# Nanobody mutations against a plant pathogen-related protein

The target is a pathogen-related protein from Mesangiospermae, the group that holds most flowering plants; the sequence shown may be only one domain of it. The binder is a nanobody, a single antibody domain that reaches its target mainly through three loops, CDR1 to CDR3.

Target sequence: MAGEKETTKVAIDKYRRFLHEDHVAGAGTMGWRHGSPPIYDSVNNVFDQGRTKVWPEGCLEETIQNSIKTFEMELKYKTCIKDFRTINPEKFKLFVNGREGLSAEETLKVGGYNALLKNSLPNEFKYHKEDQETFESSHTAFRSAFSRGFAWEVINVYTGPPVVTYKFRHWGFFEGPFKGHAPTAEMIQFYGIGIMKVDKSLRVEELELYYDPAELFGGLLKGPKISESNTEHQGQDDNTTTQHCPFNHN

Starting binder sequence: QVQLQESGGGLVQAGSSLRLACAATGSTDNILEMGWYRQAPGKQRGMVAIILEGDYTNYADSVKGRFTISRDNAKNTVYLQMNSLKPEDTATYYCHARQRGGLFSGGDAYSYWGQGTQVTVSS

Modelled complex:
């Protein structure tokens, strides 16, 4: 007994409560997108160093913050809704900026970035064309830009369960290229409001988000365009295939 | 505006049980959570158990399975049932409440603390 578990020690994530439990429950039966649970050390460091609020252990704000961080991990790194612990799968709907809600399955299929960044701008003004991005291409693009991760914190919780209204902040450092724009190394941040309806077990039934994506793209588009003189499109090397290991695997 | 009165502390032997109570009085509307913190000599004050809006509960790992927090809304009172007490549970136990501020507080919450009640567990 003594030797069997210990050879697979996985660092317990400080903020994502189900990460250790899901790993122990059987990586072979758990559909992790990349074959193993994710590691959050880099973005946790960004979060710890840049957060503006530190919530007492176990308080409402910490509870909501950790629940949402765990949901974001599940959406990004689990492949089957049945393995999600943070949502009520029968009732879950995601609403972004007043758009029609997406079920859990629909959200997982299109990916979080496509769900969050869809907008009504004419195509020539869009900086994220959700109908031309896959789950994998969108995640690769933003992971490239924010190589240390893109952190998130609760600023305030205005109403408590079962309908939680909260203010949040996202931030990260633009340190890798984004769709032809060179990194600026500057912090990009934005704020938003979330409304989260939960059941008796604190599983999410509805998540409704309001924020202005211009605050994100304004920072990314400050990056100087990588030269298109010479137009070495083959040398442009399919910006998608490389260092950020897409979630597609065989 | 919120006053907290603890009771139920005392000296007991290891393995015994105690039940702490904390009654909230004053302007008790909009309380987000109530709970218990403890501080042993030379240690920092740490969370023991909290009951949130909607009766969701959080516990320190060291007390899970032994302590139970509950609430009687009719009396504005929270209880901490402490079973299987150990010498390392010896501390001053403080009741804590957080109350949602009004519109002009920017959404911040106010904290209130009781005076503390001593729990001593002898071996």
């Amino acid at each position: 007994m003594a030797g069997e578990k210990e050879t697979t020690k996985v660092a317990i994530d400080k903020y994502r409560r189900f990460l250790h439990e899901d790993h122990v429950a059987g990586a072979g039966t758990m559909g992790w997108r990349h074959g193993s649970p994710p590691i959050y050390d880099s973005v946790n460091n960004v979060f710890d160093q840049g957060r503006t609020k530190v919530w007492p252990e176990g308080c409402l704000e910490e509870t909501i913050q950790n629940s949402i961080k765990t949901f974001e991990m599940e959406l990004k790194y689990k492949t089957c809704i049945k393995d999600f612990r943070t949502i009520n799968p029968e009732k879950f709907k995601l609403f972004v900026n007043g758009r029609e809600g997406l079920s859990a399955e629909e959200t997982l299929k299109v990916g979080g970035y496509n769900a969050l960044l869809k907008n009504s701008l004419p195509n020539e003004f869009k900086y994220h064309k959700e109908d031309q991005e896959t789950f994998e291409s969108s995640h690769t693009a933003f992971r490239s830009a924010f190589s240390r991760g893109f952190a998130w914190e609760v600023i305030n919780v205005y109403t408590g369960p079962p309908v939680v209204t909260y203010k949040f902040r996202h931030w990260g450092f633009f340190e890798g290229p984004f769709k032809g724009h060179a990194p600026t190394a500057e912090m990009i941040q934005f704020y938003g409001i979330g409304i989260m309806k939960v059941d008796k077990s604190l599983r999410v039934e509805e998540l409704e988000l309001y924020y202005d994506p211009a605050e994100l793209f304004g920072g990314l588009l400050k990056g100087p365009k990588i030269s298109e003189s010479n137009t070495e499109h083959q040398g442009q090397d399919d910006n998608t295939t490389t260092q950020h290991c897409p979630f597609n695997h065989n | 505006q919120v006053q907290l009165q603890e009771s139920g502390g005392g000296l007991v032997q290891a393995g015994s049980s105690l039940r702490l109570a904390c009654a909230a009085t004053g302007s008790t509307d909009n309380i987000l959570e109530m709970g218990w913190y403890r501080q042993a000599p030379g240690k920092q004050r740490g969370m023991v158990a909290i009951i949130l809006e909607g009766d969701y509960t959080n516990y320190a790992d060291s007390v899970k399975g032994r302590f139970t927090i509950s609430r009687d809304n009719a009396k504005n009172t929270v209880y901490l049932q402490m079973n299987s007490l150990k010498p390392e549970d010896t501390a001053t136990y403080y009741c804590h409440a957080r109350q949602r501020g009004g519109l002009f507080s920017g959404g911040d919450a106010y904290s209130y603390w009781g005076q503390g009640t001593q729990v001593t567990v002898s071996s």

Numbering is sequential along each chain, not an antibody scheme. Every structure and ranking here comes from computer prediction; nothing has been measured at the bench.

The target site combines helix residues E21, L60, E61 and T63, strand residues N156 to T159, V198, D199 and L202, and loop residues R17, W55 to C59, G160 to P162 and K200. It offers greasy patches, exposed backbone and acidic side chains, notably E61.

Each candidate is built on the current lead and replaces it only if it ranks better.

## 1. L103->T/G107->S

Both mutations sit in CDR3 of the binder. L103 has no steady contact with the target, and G107 only grazes target N156.

The candidate ranks better than the starting design, so both mutations carry forward. T103 still makes no steady contact, while S107 lightly touches K53 as well as N156. These small changes don't explain the gain.

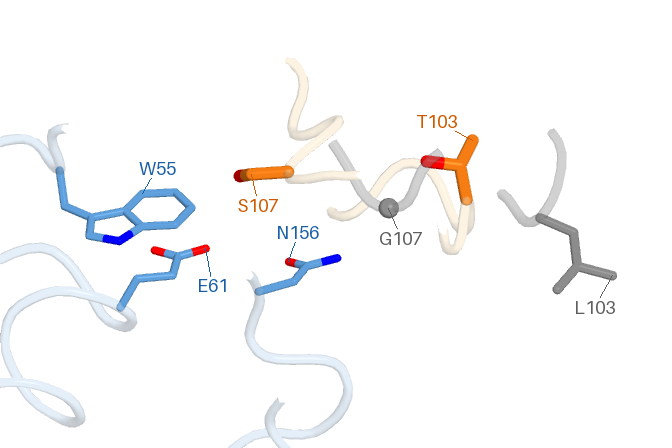
Close-up of L103->T/G107->S, old side chains gray and new ones orange, with target residues W55, E61 and N156 in blue. Throughout, dashed lines are the polar contacts of just the one model drawn; the text counts only contacts that most of the models share.

## 2. L52->P/E53->G/F104->L/G106->L

In CDR2, L52 packs against target C59, L60 and T63, and the E53 side chain hydrogen-bonds to the backbone of G160. In CDR3, F104 packs against Y158, and the backbone of G106 hydrogen-bonds to N156.

The combination is predicted to be severely damaging. The model finds no dependable pose, so new contacts can't be read. One likely factor is that glycine at 53 has no side chain to bond with G160.

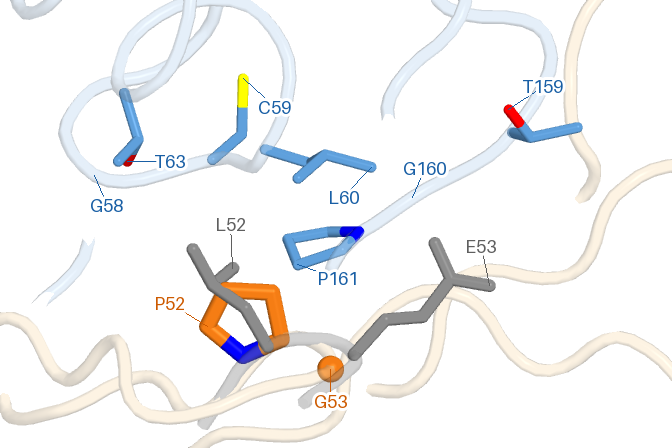
Close-up of L52->P/E53->G, with target residues G58, C59, L60, T63, T159, G160 and P161.

## 3. L52->M/Y56->F

L52 fills the same greasy patch of C59, L60 and T63. Its CDR2 neighbor Y56 packs against P161, K200, S201 and L202 of the target, and its side chain hydrogen-bonds to the backbone of D199.

This candidate scores below the current lead. M52 keeps L60 and T63 but loses C59; F56 still packs against P161, K200 and L202. Phenylalanine lacks tyrosine's hydroxyl, so the lost bond to D199 probably contributes.

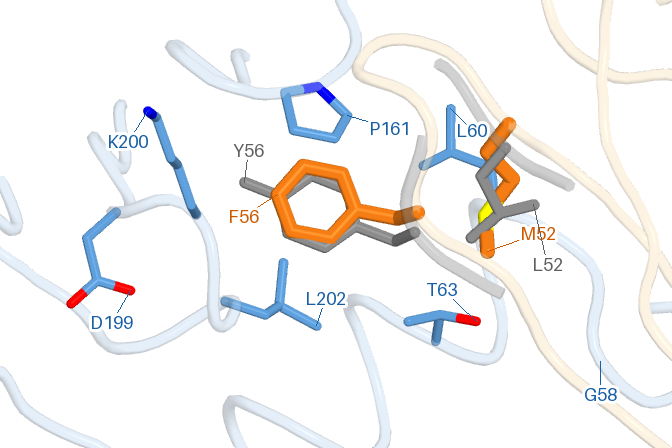
Close-up of L52->M/Y56->F, with target residues G58, L60, T63, P161, D199, K200 and L202.

## 4. L52->M/S107->G

Here the L52 change, at the C59, L60 and T63 patch, is paired with the loss of S107, which lightly touches K53 and N156.

The predicted effect is strongly negative. The pose shifts: M52 packs against L60 and P161, and the backbone of G107 gains a hydrogen bond to N156. Elsewhere, N58 of the binder loses its packing on G58 and its bond to T63, while L32, E33 and Y37 pick up packing. Losing polar contact at N58 may outweigh those gains.

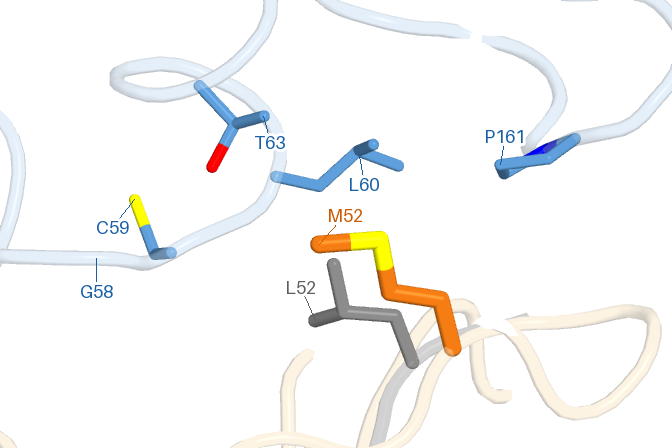
Close-up of L52->M, with target residues G58, C59, L60, T63 and P161.

## 5. L52->M/T103->L/S107->G/Y110->D

L52 again gives up its place against C59, L60 and T63. In CDR3, T103 and Y110 have no steady contact with the target, and S107 makes only light ones.

The candidate ranks far worse. M52 now packs against L60 alone, and the backbone of G107 bonds to N156; positions 103 and 110 remain without steady contact. Binder residues Y37 and M47 gain hydrogen bonds to E57, yet N58 loses its packing on G58. The contacts don't account clearly for so large a drop.

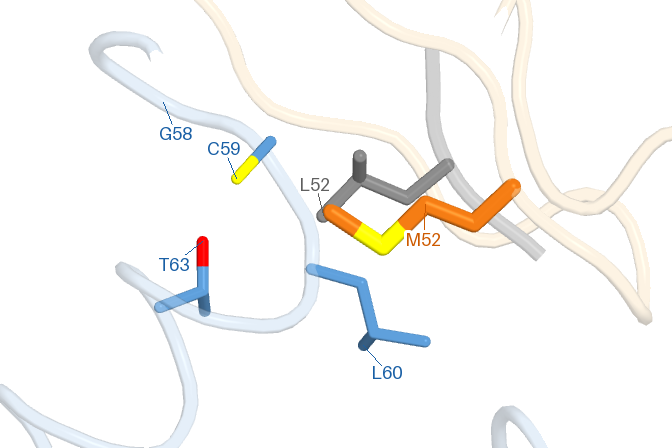
Close-up of L52->M in this candidate, with target residues G58, C59, L60 and T63.

## 6. I50->G/L52->E/G54->V/R98->V

Three of these mutations are in CDR2: I50 packs against G58, L52 against C59, L60 and T63, and G54 grazes P161. The fourth, in CDR3, replaces R98, which forms a salt bridge with E61.

Together they are predicted to be highly damaging, with no pose the model can trust. A plausible reason is that glutamate at 52 puts negative charge where a greasy side chain had been.

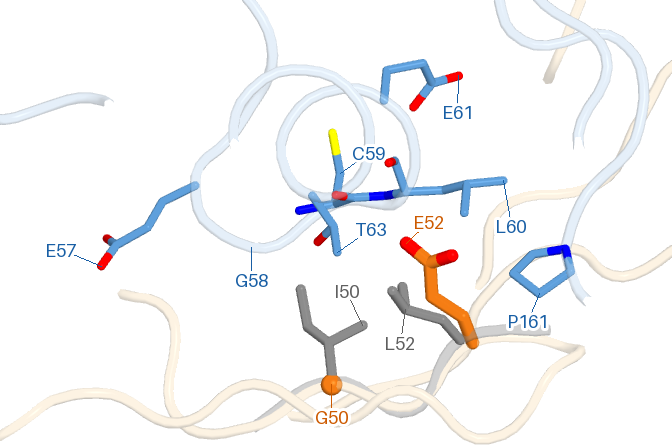
Close-up of I50->G/L52->E, with target residues E57, G58, C59, L60, E61, T63 and P161.

## 7. E53->D/N58->G

Both positions are in CDR2. The E53 side chain bonds to the backbone of G160 and packs there, while N58 packs on G58 and uses its side chain to bond the G58 backbone and T63.

The candidate falls far below the current lead, and its placement on the target is unreliable. Glycine cannot replace the side-chain hydrogen bonds of N58, which probably matters, though the shorter acid at 53 may contribute too.

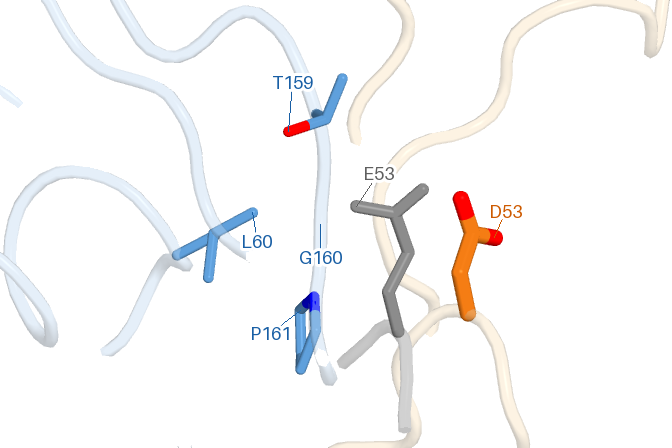
Close-up of E53->D, with target residues L60, T159, G160 and P161.

## 8. T103->I/F104->V

These CDR3 neighbors differ in role: T103 has no steady contact, whereas F104 packs against Y158.

The pair ranks worse than the current lead. I103 now brushes Y158, but V104 gives up its packing there and only grazes N156. Valine is much smaller than phenylalanine, so lost contact area is a reasonable suspect.

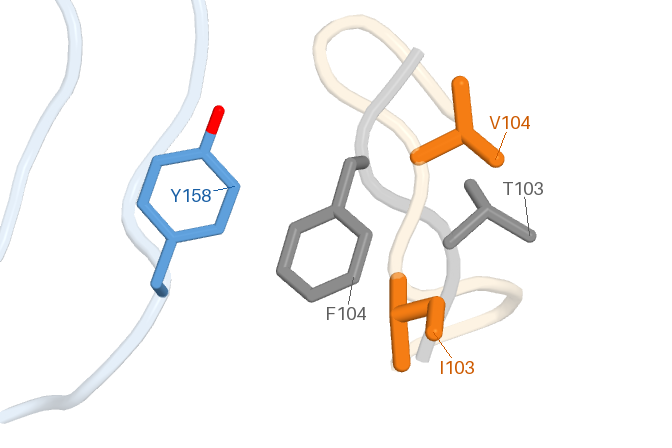
Close-up of T103->I/F104->V, with target residue Y158.

## 9. L32->I/L52->F/R98->Y/G106->R

L32, in CDR1, lightly touches L60 and E61. L52 packs against C59, L60 and T63, R98 holds its salt bridge with E61, and the G106 backbone bonds to N156.

The set is predicted to be damaging overall. The pose shifts. F52 packs against C59, L60 and P161, and R106 gains a salt bridge with E61 plus packing on L60, E61 and V157. I32 has no steady contact, and Y98 only grazes E61. Binder residues E53, Y56 and N58 also lose hydrogen bonds to the target's backbone. Losing the positive charge at 98 may offset the one gained at 106.

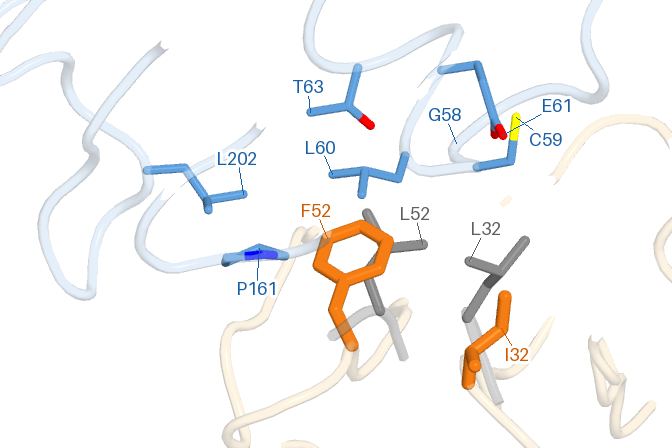
Close-up of L32->I/L52->F, with target residues G58, C59, L60, E61, T63, P161 and L202.

## 10. L52->M/N58->H

This candidate swaps L52, at the C59, L60 and T63 patch, and N58, whose side chain bonds to the G58 backbone and to T63.

It scores far below the current lead, and no reliable pose emerges. Histidine is polar but bulkier than asparagine, so it may not fit N58's place beside G58; the effect of M52 can't be separated.

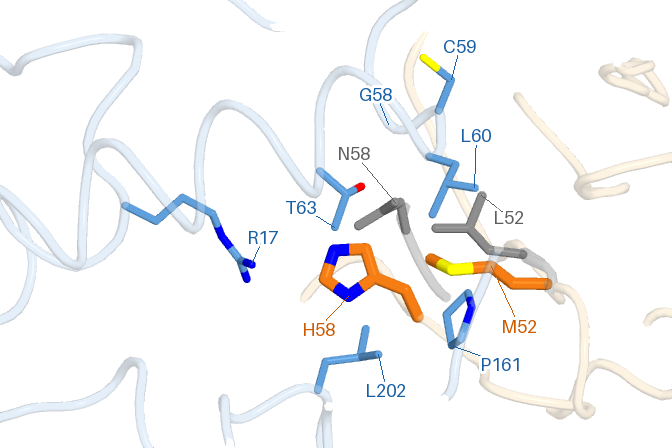
Close-up of L52->M/N58->H, with target residues R17, G58, C59, L60, T63, P161 and L202.

## 11. L32->F/I50->P/E53->D/R100->F

L32 lightly touches L60 and E61, I50 packs on G58, and E53 bonds to the G160 backbone. In CDR3, the R100 side chain bonds to the backbone of Y158.

The predicted effect is strongly negative, and the binder's position can't be modelled with confidence. Phenylalanine at 100 cannot make arginine's hydrogen bond, one probable cost among four changes.

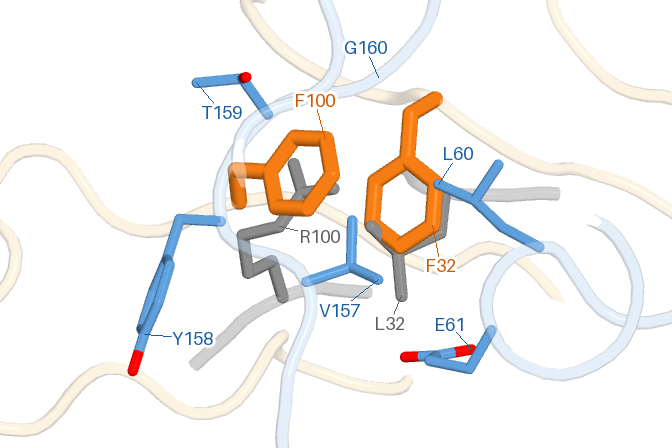
Close-up of L32->F/R100->F, with target residues L60, E61, V157, Y158, T159 and G160.

## 12. I50->T/E53->R/R98->Y/G106->L

I50 packs on G58, E53 bonds to the G160 backbone, R98 pairs with E61, and the G106 backbone bonds to N156.

This combination ranks far worse, again without a trustworthy pose. Tyrosine at 98 carries no positive charge to pair with E61, a likely part of the loss.

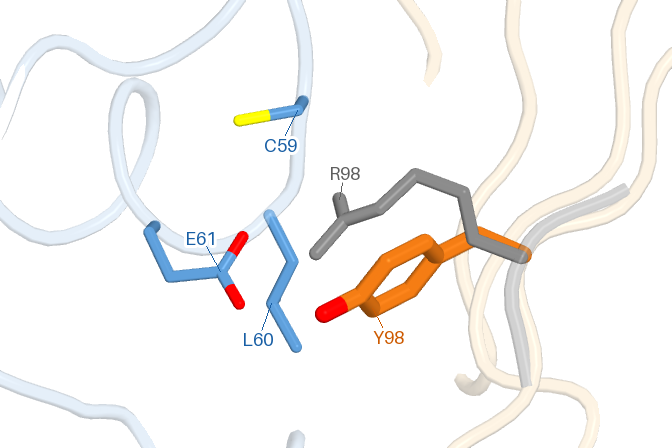
Close-up of R98->Y, with target residues C59, L60 and E61.

## 13. L52->F/F104->M/G106->R/A109->T

L52 packs against C59, L60 and T63, F104 against Y158, and the G106 backbone bonds to N156. A109, also in CDR3, has no steady contact.

The candidate ranks better and becomes the current lead, carrying all four mutations forward. F52 packs against C59, L60 and P161. R106 forms a salt bridge with E61, packs along L60 and V157 to T159, and makes a backbone hydrogen bond with V157. M104 only grazes Y158, and T109 stays out of contact. Y37 and M47 gain bonds to E57, while E53 and Y56 lose theirs to G160 and D199.

The positive charge of R106 near acidic E61 probably helps, but candidate 9 had that contact too and ranked worse, so the credit remains shared.

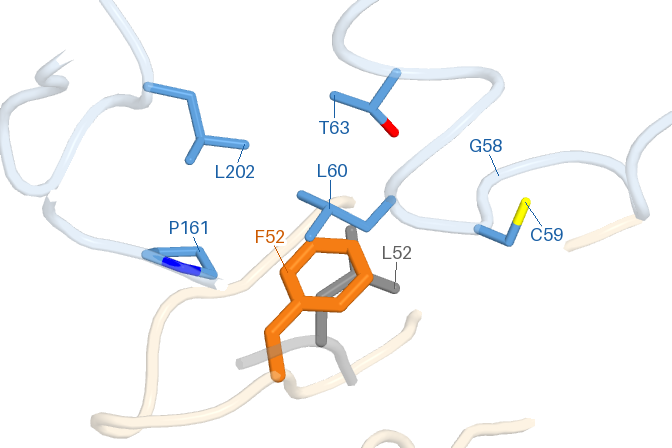
Close-up of L52->F, with target residues G58, C59, L60, T63, P161 and L202.

## 14. G54->F/R106->N

The G54 backbone now hydrogen-bonds to K200, and R106 has the salt bridge and broad packing just described.

The pair is predicted to be highly damaging. F54 keeps the K200 bond and adds packing on P162, but N106 only grazes N156 and Y158. S107 also loses its packing on W55 and its bond to E61. Asparagine is uncharged and shorter than arginine, which fits the lost salt bridge.

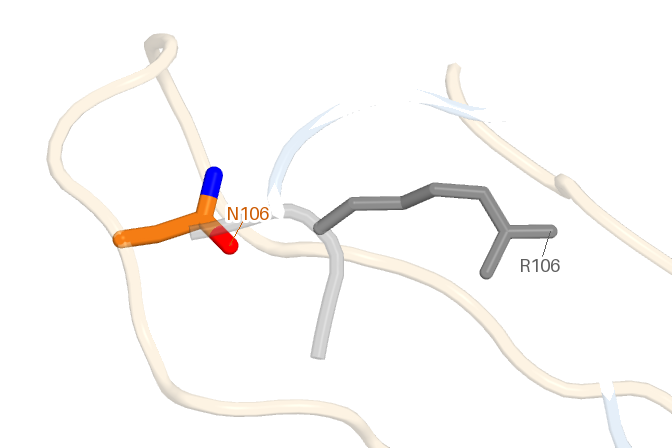
Close-up of R106->N, with no target residue close enough to be drawn.

## 15. E33->L/F52->D/R106->S/S107->M

E33, in CDR1, packs on C59 and bonds to the L60 backbone, despite sitting near like-charged E61. F52 packs against C59, L60 and P161, R106 pairs with E61, and S107 bonds to E61 and V157 and packs on W55.

The candidate ranks far worse and yields no dependable pose. Aspartate at 52 puts charge in a greasy contact, a likely problem, though three other contact residues change as well.

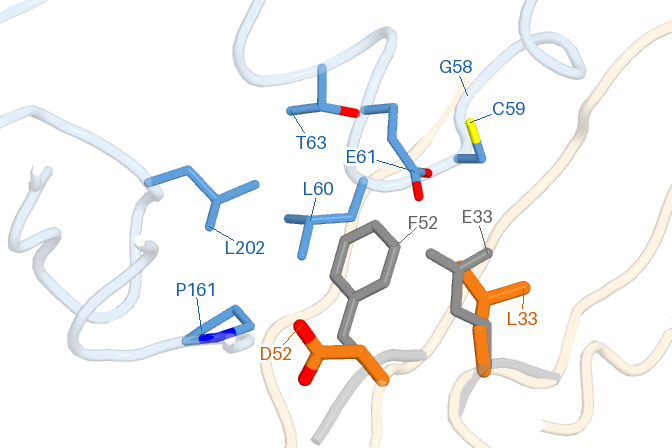
Close-up of E33->L/F52->D, with target residues G58, C59, L60, E61, T63, P161 and L202.

## 16. G54->Y/R98->I/S105->R/R106->K

The G54 backbone bonds to K200, R98 and R106 both pair with E61, and S105 grazes N156, V157 and Y158.

The result is far below the current lead. Y54 keeps the K200 bond and I98 packs on C59 and E61, but R105 and K106 have no steady contact in the shifted pose. With both salt bridges to E61 gone, the loss of charge pairing is a plausible cause.

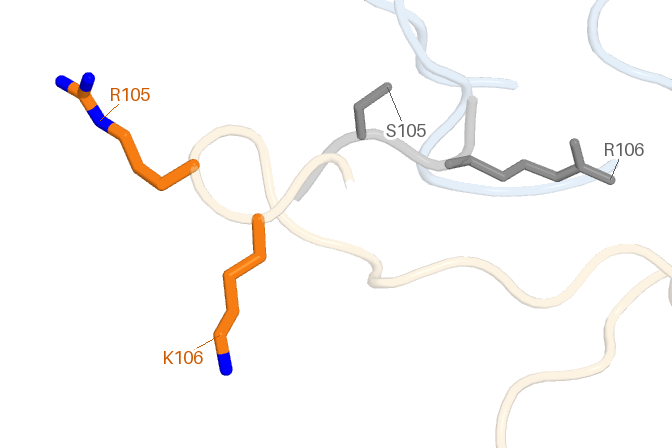
Close-up of S105->R/R106->K, with no target residue close enough to be drawn.

## 17. E33->W/I50->M/E53->D/S107->R

E33 packs on C59 and bonds to the L60 backbone, I50 packs on G58, E53 now only grazes G160 and P161, and S107 holds its bonds to E61 and V157.

The predicted effect is strongly negative. The pose shifts: W33 packs broadly on L60, V157, T159 and G160, M50 packs on C59, D53 grazes P161 and P162, and R107 merely touches K53. The lost polar contacts of E33 and S107 may outweigh tryptophan's added packing.

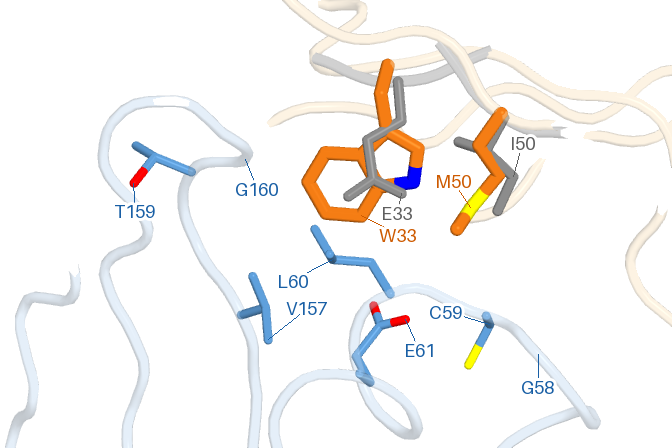
Close-up of E33->W/I50->M, with target residues G58, C59, L60, E61, V157, T159 and G160.

## The overall best

The best design is candidate 13, predicted to rank far better than the start. It carries L52->F, L103->T, F104->M, G106->R, G107->S and A109->T.

Final binder sequence: QVQLQESGGGLVQAGSSLRLACAATGSTDNILEMGWYRQAPGKQRGMVAIIFEGDYTNYADSVKGRFTISRDNAKNTVYLQMNSLKPEDTATYYCHARQRGGTMSRSDTYSYWGQGTQVTVSS

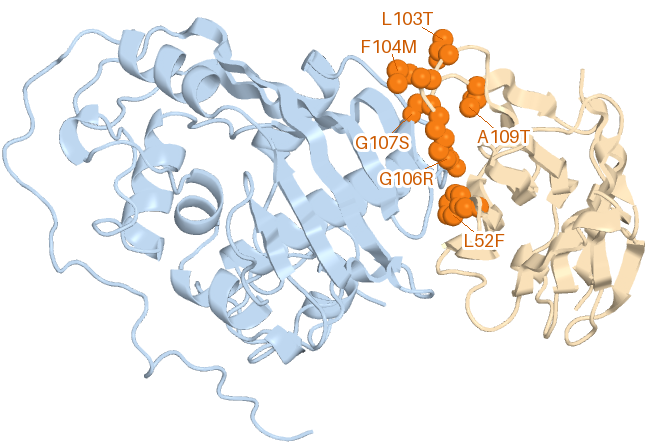
The whole final complex, target pale blue and binder pale orange, with side chains that differ from the start as orange spheres.

## What this target wants from a binder

Every candidate changes at least two residues, so these lessons are what the predictions favor, not isolated effects.

Acidic E61 favors arginine at binder positions 98 and 106. Every replacement of R98 appears in a worse candidate. At 106, asparagine, serine and even positively charged lysine accompany large losses, so charge alone may not suffice.

The patch around C59 and L60 favors a greasy side chain at 52. Phenylalanine is in the best design, though also in one that failed to improve; methionine appears only in worse ones. Proline and acidic residues there are best avoided.

Polar side chains suit the exposed backbone and nearby polar groups: N58 for G58 and T63, E33 for L60, and serine at 107 for E61 and V157. Tyrosine at 56 looks preferable to phenylalanine, on one paired test. I50 and E53 are also best left alone, although E53 touches little in the final pose.

Extra bulk is no guarantee: large residues at 33 and 54 add packing or keep a bond, yet their candidates rank far worse. The roles of 103, 104 and 109 remain unresolved.